# A minibinder against a nucleotidyltransferase family protein

The binder covers a stretch of strand on its target, together with the helices and loops on either side. The target is a nucleotidyltransferase family protein from Sphingomonas, and the binder is a 65-residue minibinder. Every structure and outcome here is a computed prediction, untested by experiment.

Target sequence: MRVAVVLAAGRSRRFGRQNKLLARIGALSLIERTLAIARAAPVARVIVVTGHGRAAVTRAARGPRTTIVRARDHAEGMGASLRAALRALRPCERQMLLFLGDMPAVPPGMAGRLARALRAGDAGVRPAYRGRPGHPVLLRLPPPMVPKGDAGPGRGLAMRTVAGPRGCVQDIDTRQMLIRLAPKQSIVR

Starting binder: MSEERLRWVEVGAQYVPLDAEVEPIERLPDGVWVRARTPDVEMVFFLTYEQLERLERALREARRR

Predicted structure:
Amino acid sequence: MRVAVVLAAGRSRRFGRQNKLLARIGALSLIERTLAIARAAPVARVIVVTGHGRAAVTRAARGPRTTIVRARDHAEGMGASLRAALRALRPCERQMLLFLGDMPAVPPGMAGRLARALRAGDAGVRPAYRGRPGHPVLLRLPPPMVPKGDAGPGRGLAMRTVAGPRGCVQDIDTRQMLIRLAPKQSIVR
Amino acid sequence: MSEERLRWVEVGAQYVPLDAEVEPIERLPDGVWVRARTPDVEMVFFLTYEQLERLERALREARRR
């Protein structure tokens, strides 16, 4: 069984005092947009990992087939978020699609392509854009280890890559990037 | 296989540890948003009222021992 995991615990000091995940792109916040992509992926459910003091992100992440999880220790970073997600898994949940909450431009079909590309012996599959590894990341579970600090989950693993568009490597770090992504009058194409 | 891995209940699409403290946080006509807390994690999810009753029964049964 496959699960989507959306990491929403990170902080961005370049986005000012507001949580960037709550900033809007058109009618939807960044996190709502990422969750729409994750919920449309070929997964049984979605786990959203939030940080401490993120009640507004937790409220925004509510939705169908969704569990919002927060670690109660003081650990931060990618490894802490992954550990919190792993504690919420069933043993039968053997594959994870990992999304970052600040990457709203991931193509809706990318998750399906990753699922079809996974082969025997692969620890996982991820997109690459012009040599840069991107998201979402498909991983077999349990992972052989959880990386420490900010290292990604695929480090030191047998990872397959597939070609993906720029949206697979495009995170939102500043308000200027958010403005460039906002649709004027168009509904999602 | 650890005995701790068998000490949870499935309600809806959620896997709730039997040692969790469960608190309703928002009641709606068709169900309730709940918070379940263990020492390690906090979980927030939606349950129908029927599912909430099943969860509460499972928690009570786990605590009789």
């Amino acid at each position: 069984m496959r699960v989507a995991v959306v990491l929403a615990a990170g902080r961005s000091r370049r986005f000012g005092r507001q949580n960037k995940l709550l900033a809007r792109i058109g009618a939807l916040s960044l996190i709502e947009r990422t969750l729409a992509i994750a919920r449309a992926a070929p997964v049984a459910r979605v786990i959203v990992v939030t940080g401490h003091g993120r009640a507004a992100v937790t409220r925004a992440a509510r939705g169908p087939r969704t569990t919002i999880v927060r670690a109660r220790d003081h650990a931060e970073g990618m490894g802490a978020s992954l550990r919190a997600a792993l504690r919420a898994l069933r043993p039968c949940e053997r594959q994870m699609l990992l999304f970052l909450g600040d990457m709203p431009a991931v193509p809706p079909g990318m998750a399906g392509r990753l699922a079809r590309a996974l082969r025997a012996g692969d620890a996982g599959v991820r997109p690459a854009y012009r040599g840069r590894p991107g998201h979402p990341v498909l991983l077999r579970l349990p992972p052989p280890m959880v990386p420490k600090g900010d290292a990604g989950p695929g480090r030191g693993l047998a990872m397959r890559t597939v070609a993906g568009p720029r949206g697979c490597v495009q995170d939102i770090d500043t308000r200027q990037m958010l403005i460039r992504l906002a649709p004027k009058q168009s509904i999602v194409r | 296989m650890s005995e701790e891995r068998l000490r949870w209940v499935e309600v809806g699409a959620q896997y709730v540890p039997l040692d969790a403290e469960v608190e309703p946080i928002e009641r709606l006509p068709d169900g309730v948003w709940v918070r379940a807390r263990t020492p390690d994690v906090e979980m927030v999810f939606f349950l129908t009222y029927e599912q909430l009753e099943r969860l509460e029964r499972a928690l009570r049964e786990a605590r009789r021992r």

Each candidate carries one or more swaps and is compared with the template, the best design so far.

## The acidic side chains and the pairing strand

Suppose we change the binder's glutamate 10 to leucine, aspartate 40 to glutamate and glutamate 42 to lysine. What happens to binding? It is predicted to decrease. In the starting design, these residues form salt bridges with target Arg90, Arg87 and Arg70, respectively. The candidate cannot be placed reliably, so its contacts are unknown. Losing negative charge beside arginines is a plausible cause, though no single swap can be blamed.

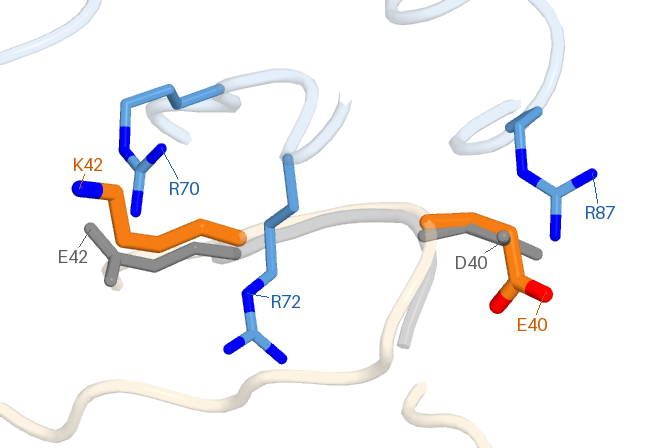
Glutamate 42 to lysine and aspartate 40 to glutamate, overlaid on the template's pose, with old side chains gray, new ones orange and target Arg70, Arg72 and Arg87 blue. Throughout, dashed lines are the polar contacts of just the one model drawn; the discussion ignores those that don't recur across predictions.

Were the binder to carry glutamate 10 to phenylalanine, glutamate 42 to phenylalanine and phenylalanine 45 to leucine, how would it fare? Likely worse than the template, with its modelled position uncertain. Aromatic rings cannot replace the salt bridges to target Arg90 and Arg70, and leucine offers target Thr67 less surface than Phe45 does. Any of these could contribute.

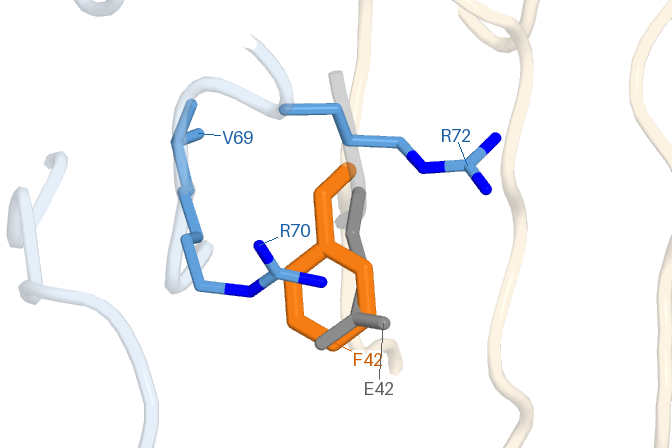
Glutamate 42 to phenylalanine, overlaid on the template's pose near target Val69, Arg70 and Arg72.

How does a candidate with valine 41 to isoleucine bind? More tightly than the template, by prediction. Position 41 lies in the binder's fifth strand, which pairs with the target's strand through backbone hydrogen bonds. Valine rests against target Arg87, while isoleucine also reaches Val69 and Ala88. Its extra carbon probably fills spare room while keeping the branched shape that suits a strand. This candidate becomes the template.

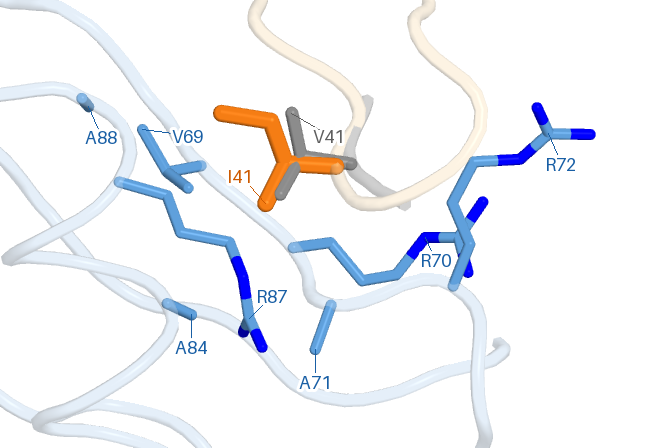
Valine 41 to isoleucine among target residues including Val69, Arg87 and Ala88.

Is binding stronger or weaker with glutamate 42 to methionine? Far weaker, the prediction says. Binder Glu42 holds target Arg70 through both a backbone hydrogen bond and a salt bridge. Methionine could supply the backbone bond, yet the candidate finds no dependable placement, which suggests that the charge matters.

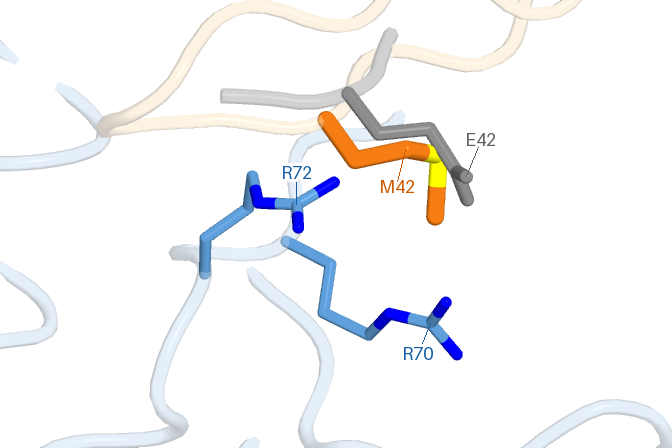
Glutamate 42 to methionine beside target Arg70 and Arg72.

## Around target Arg62 and Thr67

If we change glutamate 26 to isoleucine, what happens to binding? Predicted binding falls sharply. Glu26, in the binder's third strand, forms a salt bridge with target Arg62. A hydrocarbon side chain cannot do that, which may be why no clear bound arrangement emerges.

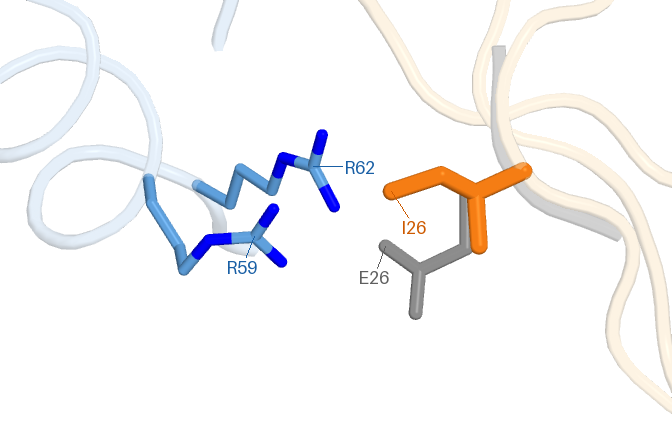
Glutamate 26 to isoleucine, overlaid on the template's pose near target Arg59 and Arg62.

How would the binder fare with phenylalanine 45 to asparagine? It is expected to do worse than the template. The ring of Phe45, on the pairing strand, lies against target Thr67. The new contacts are uncertain, but small, polar asparagine probably covers that spot poorly, and it is generally less suited to strands.

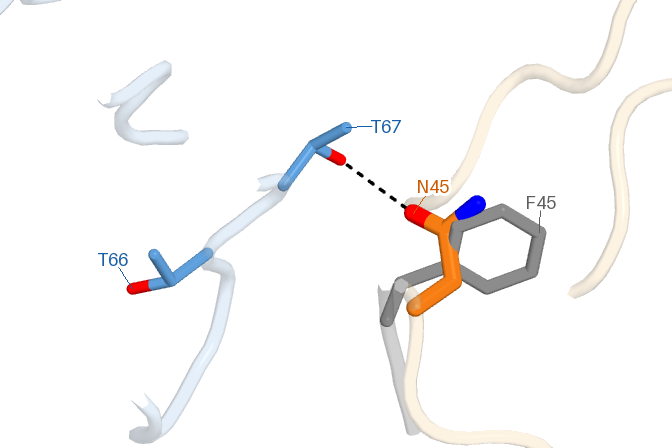
Phenylalanine 45 to asparagine beside target Thr66 and Thr67.

How does glutamate 26 to lysine compare with the template? It is modelled to bind far more weakly, without a settled position. The acid that pairs with target Arg62 becomes a positive group, so attraction may turn into repulsion.

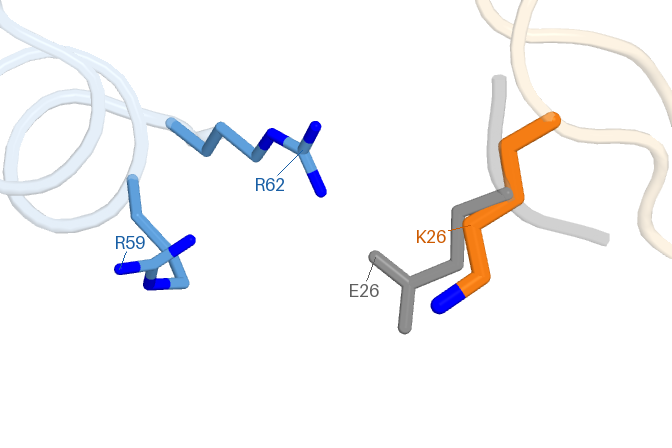
Glutamate 26 to lysine beside target Arg59 and Arg62.

Which word fits binding after glutamine 14 to arginine, stronger or weaker? Weaker, by a wide predicted margin. Gln14, in the binder's second strand, hydrogen-bonds to target Thr67. The candidate cannot be confidently located, but a longer, positive side chain may both disrupt that bond and be repelled by the target's arginines.

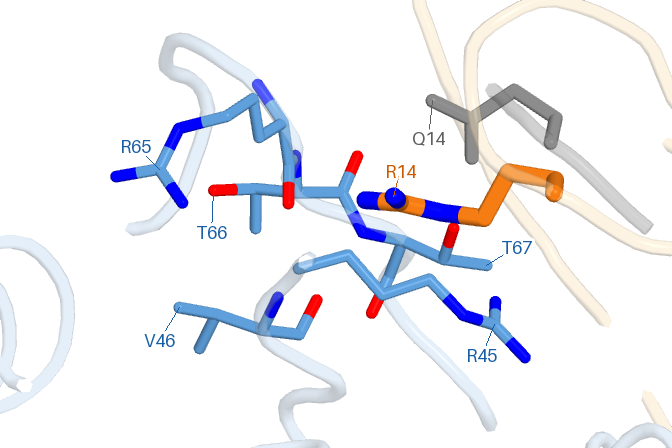
Glutamine 14 to arginine, overlaid on the template's pose near target Arg45, Arg65, Thr66 and Thr67.

Say we introduce glutamate 26 to arginine. Where does binding go? Steeply down in the prediction, with no trustworthy placement. Like lysine, arginine removes the salt bridge to target Arg62 and presumably sets like charges side by side.

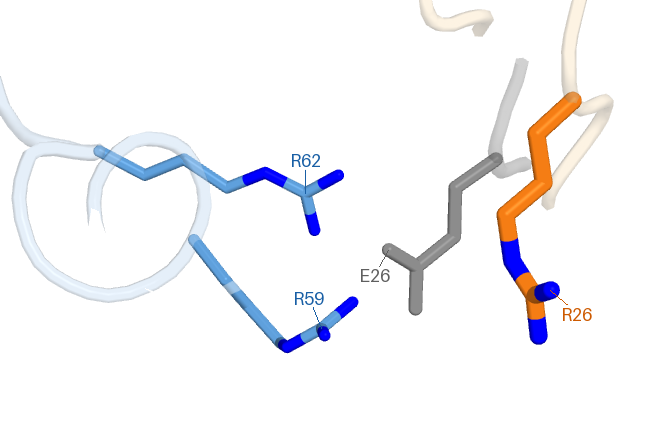
Glutamate 26 to arginine beside target Arg59 and Arg62.

Were the swap glutamate 26 to methionine, how would the binder do? It is predicted to do far worse, and its contacts are again unresolved. Methionine is flexible, uncharged and close to glutamate in length. Since neutral and positive replacements all fare badly, the missing acid opposite target Arg62 is the simplest shared explanation.

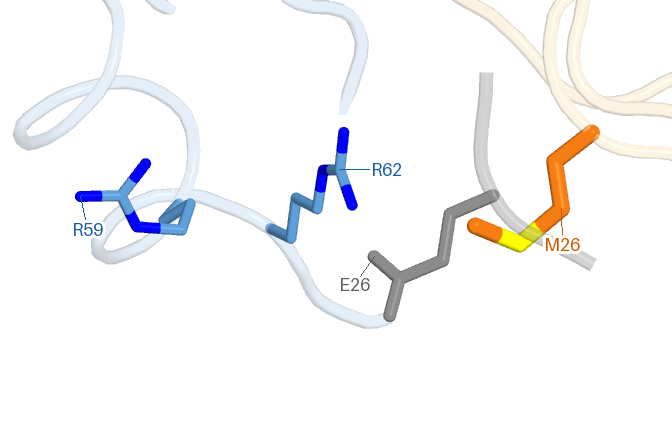
Glutamate 26 to methionine beside target Arg59 and Arg62.

## The binder's loops and the face of its sheet

How does the binder hold the target with leucine 6 to arginine, alanine 13 to aspartate and aspartate 40 to glutamate? More tightly than the template, as computed. All three sit in loops. Position 6 has no lasting target contact before or after. Ala13 grazes target Arg45, and Asp13 also brushes Arg65 and Arg90. Glu40 keeps the backbone hydrogen bond to target Arg72 and adds contact with Arg87. Longer reach or extra negative charge near arginines may help, but the effects cannot be separated. All three swaps join the template.

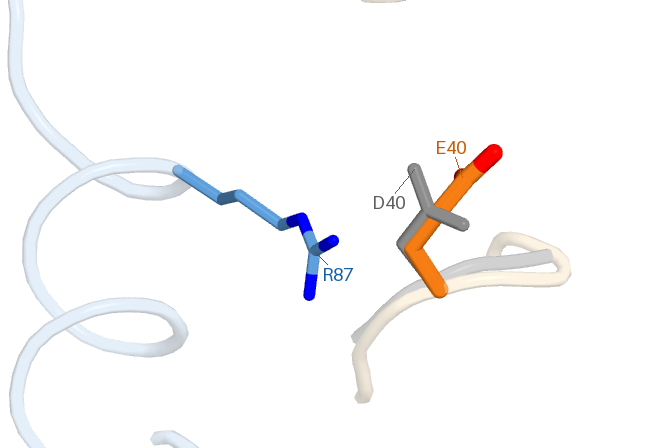
Aspartate 40 to glutamate beside target Arg87.

Take glutamate 26 to serine, glutamate 42 to arginine and methionine 43 to valine: stronger or weaker? Predicted binding is far weaker, and the complex is ill defined. The salt bridges to target Arg62 and Arg70 both lose their acids, which is probably enough to explain it. The effect of shortening binder Met43, which lies against target Thr67, is unknown.

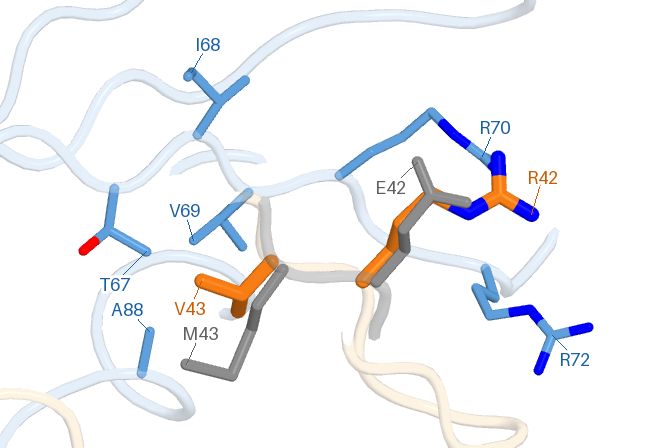
Glutamate 42 to arginine and methionine 43 to valine, overlaid on the template's pose near target Thr67, Arg70 and Arg72.

What happens if we introduce tyrosine 15 to leucine, tryptophan 33 to glutamate and glutamate 42 to valine? Computed binding drops greatly, leaving no reliable arrangement. In the template, Tyr15 leans on target Arg90 and Pro91, Trp33 on Arg62, and Glu42 pairs with Arg70 while touching Arg72. Removing the aromatic surfaces may hurt, though losing Glu42 could account for the result alone.

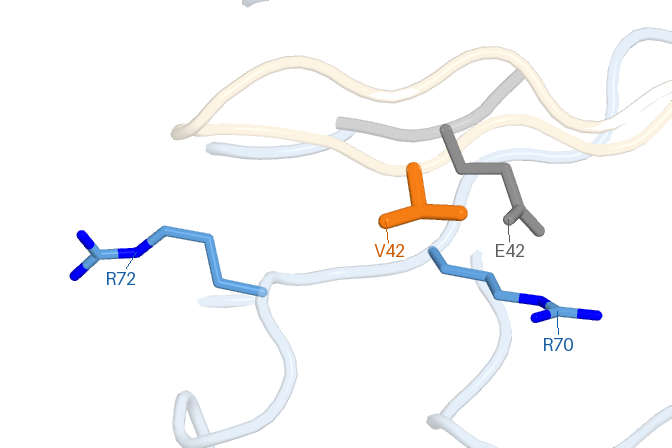
Glutamate 42 to valine beside target Arg70 and Arg72.

How would a binder carrying phenylalanine 45 to methionine fare? Far better than the template, according to the prediction. Met45 only skims target Thr67, where the ring sat firmly, so local contact does not explain the gain. The whole binder shifts: its Trp8 settles against target Ala88 and Arg90, and its Asp13 hydrogen-bonds to the backbone of target Arg65. Binder Glu26 loses its salt bridge to Arg62, and binder Thr38 and Glu40 lose their hydrogen bonds to Arg72. A flexible, still nonpolar side chain may permit a better overall fit. This candidate becomes the template.

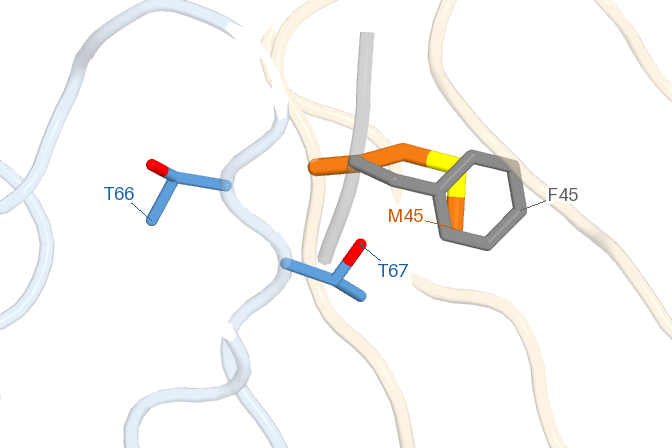
Phenylalanine 45 to methionine beside target Thr66 and Thr67.

How does a candidate with tryptophan 8 to aspartate, glutamine 14 to asparagine and phenylalanine 46 to aspartate bind? It is predicted to bind far more weakly, despite new salt bridges from Asp8 to target Arg90 and from Asp46 to target Arg62. These replace ring contacts with target Ala88, Arg90 and Arg62. Asn14 keeps the hydrogen bond to target Thr67 but loses the one to the Thr66 backbone.

Elsewhere, the bonds to target Arg72 return and binder Leu28 meets Arg62. However, binder Asp30 loses its salt bridge to Arg62, and binder Trp33 and Glu42 no longer press against target Ile68 and Arg70. Added charge pairs apparently cannot repay the lost fit.

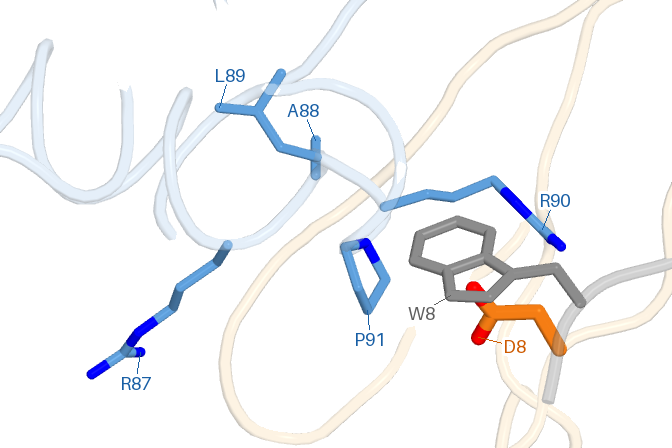
Tryptophan 8 to aspartate near target Ala88, Arg90 and Pro91.

With tryptophan 33 to isoleucine, isoleucine 41 to tryptophan and valine 44 to isoleucine, is binding stronger or weaker? Far weaker as modelled, with no secure placement. Binder Trp33 spans target Thr58, Arg59, Arg62 and Ile68, a patch that isoleucine is unlikely to cover. Tryptophan at 41 may crowd target Arg87 and Ala88, whereas Ile44 could in principle keep valine's backbone bond to target Ile68. Each swap's share remains uncertain.

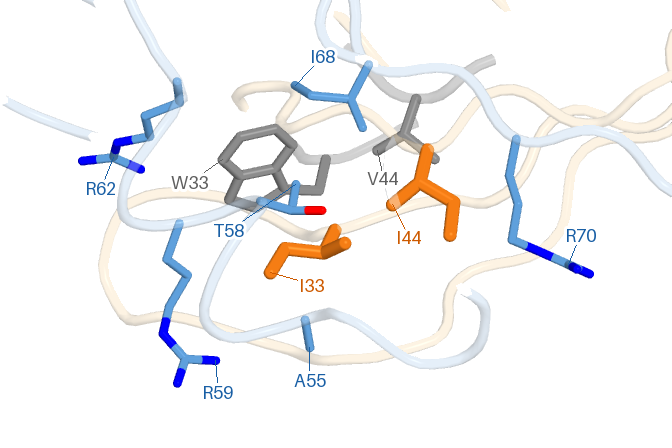
Tryptophan 33 to isoleucine and valine 44 to isoleucine, overlaid on the template's pose near target Thr58, Arg59, Arg62 and Ile68.

## The whole interface

The best design carries leucine 6 to arginine, alanine 13 to aspartate, aspartate 40 to glutamate, valine 41 to isoleucine and phenylalanine 45 to methionine. It is predicted to bind far better than the start, with a confidently modelled interface.

Final binder: MSEERRRWVEVGDQYVPLDAEVEPIERLPDGVWVRARTPEIEMVMFLTYEQLERLERALREARRR

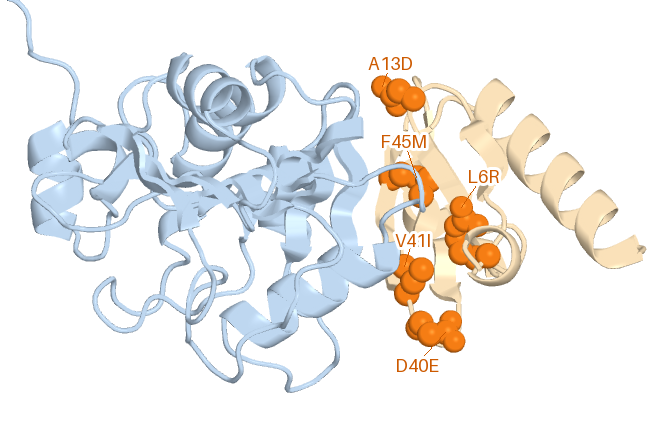
The final complex, with the target pale blue, the binder pale orange and side chains that differ from the start as orange spheres.

What does this target want? The predictions favor a binder strand that pairs with target Arg70 and Ile68 through the backbones of Glu42 and Val44. Along it, they prefer isoleucine at 41, against target Arg87 and Ala88, and flexible, nonpolar methionine at 45. Nearby, binder Gln14 hydrogen-bonds to target Thr66 and Thr67, and Asp13 to target Arg65.

For the target's arginines, they favor both acids and rings. Binder positions 26 and 42 do best as glutamate, and in the final pose Glu26 pairs with target Arg59 while Asp30 pairs with Arg62. Binder Trp8, Tyr15, Trp33 and Phe46 lay aromatic surfaces against arginines, although these were changed only alongside other swaps. The predictions argue against neutral or positive residues at 26 and 42, arginine at 14, asparagine at 45, and trading the rings for acids simply because the target's surface is positive.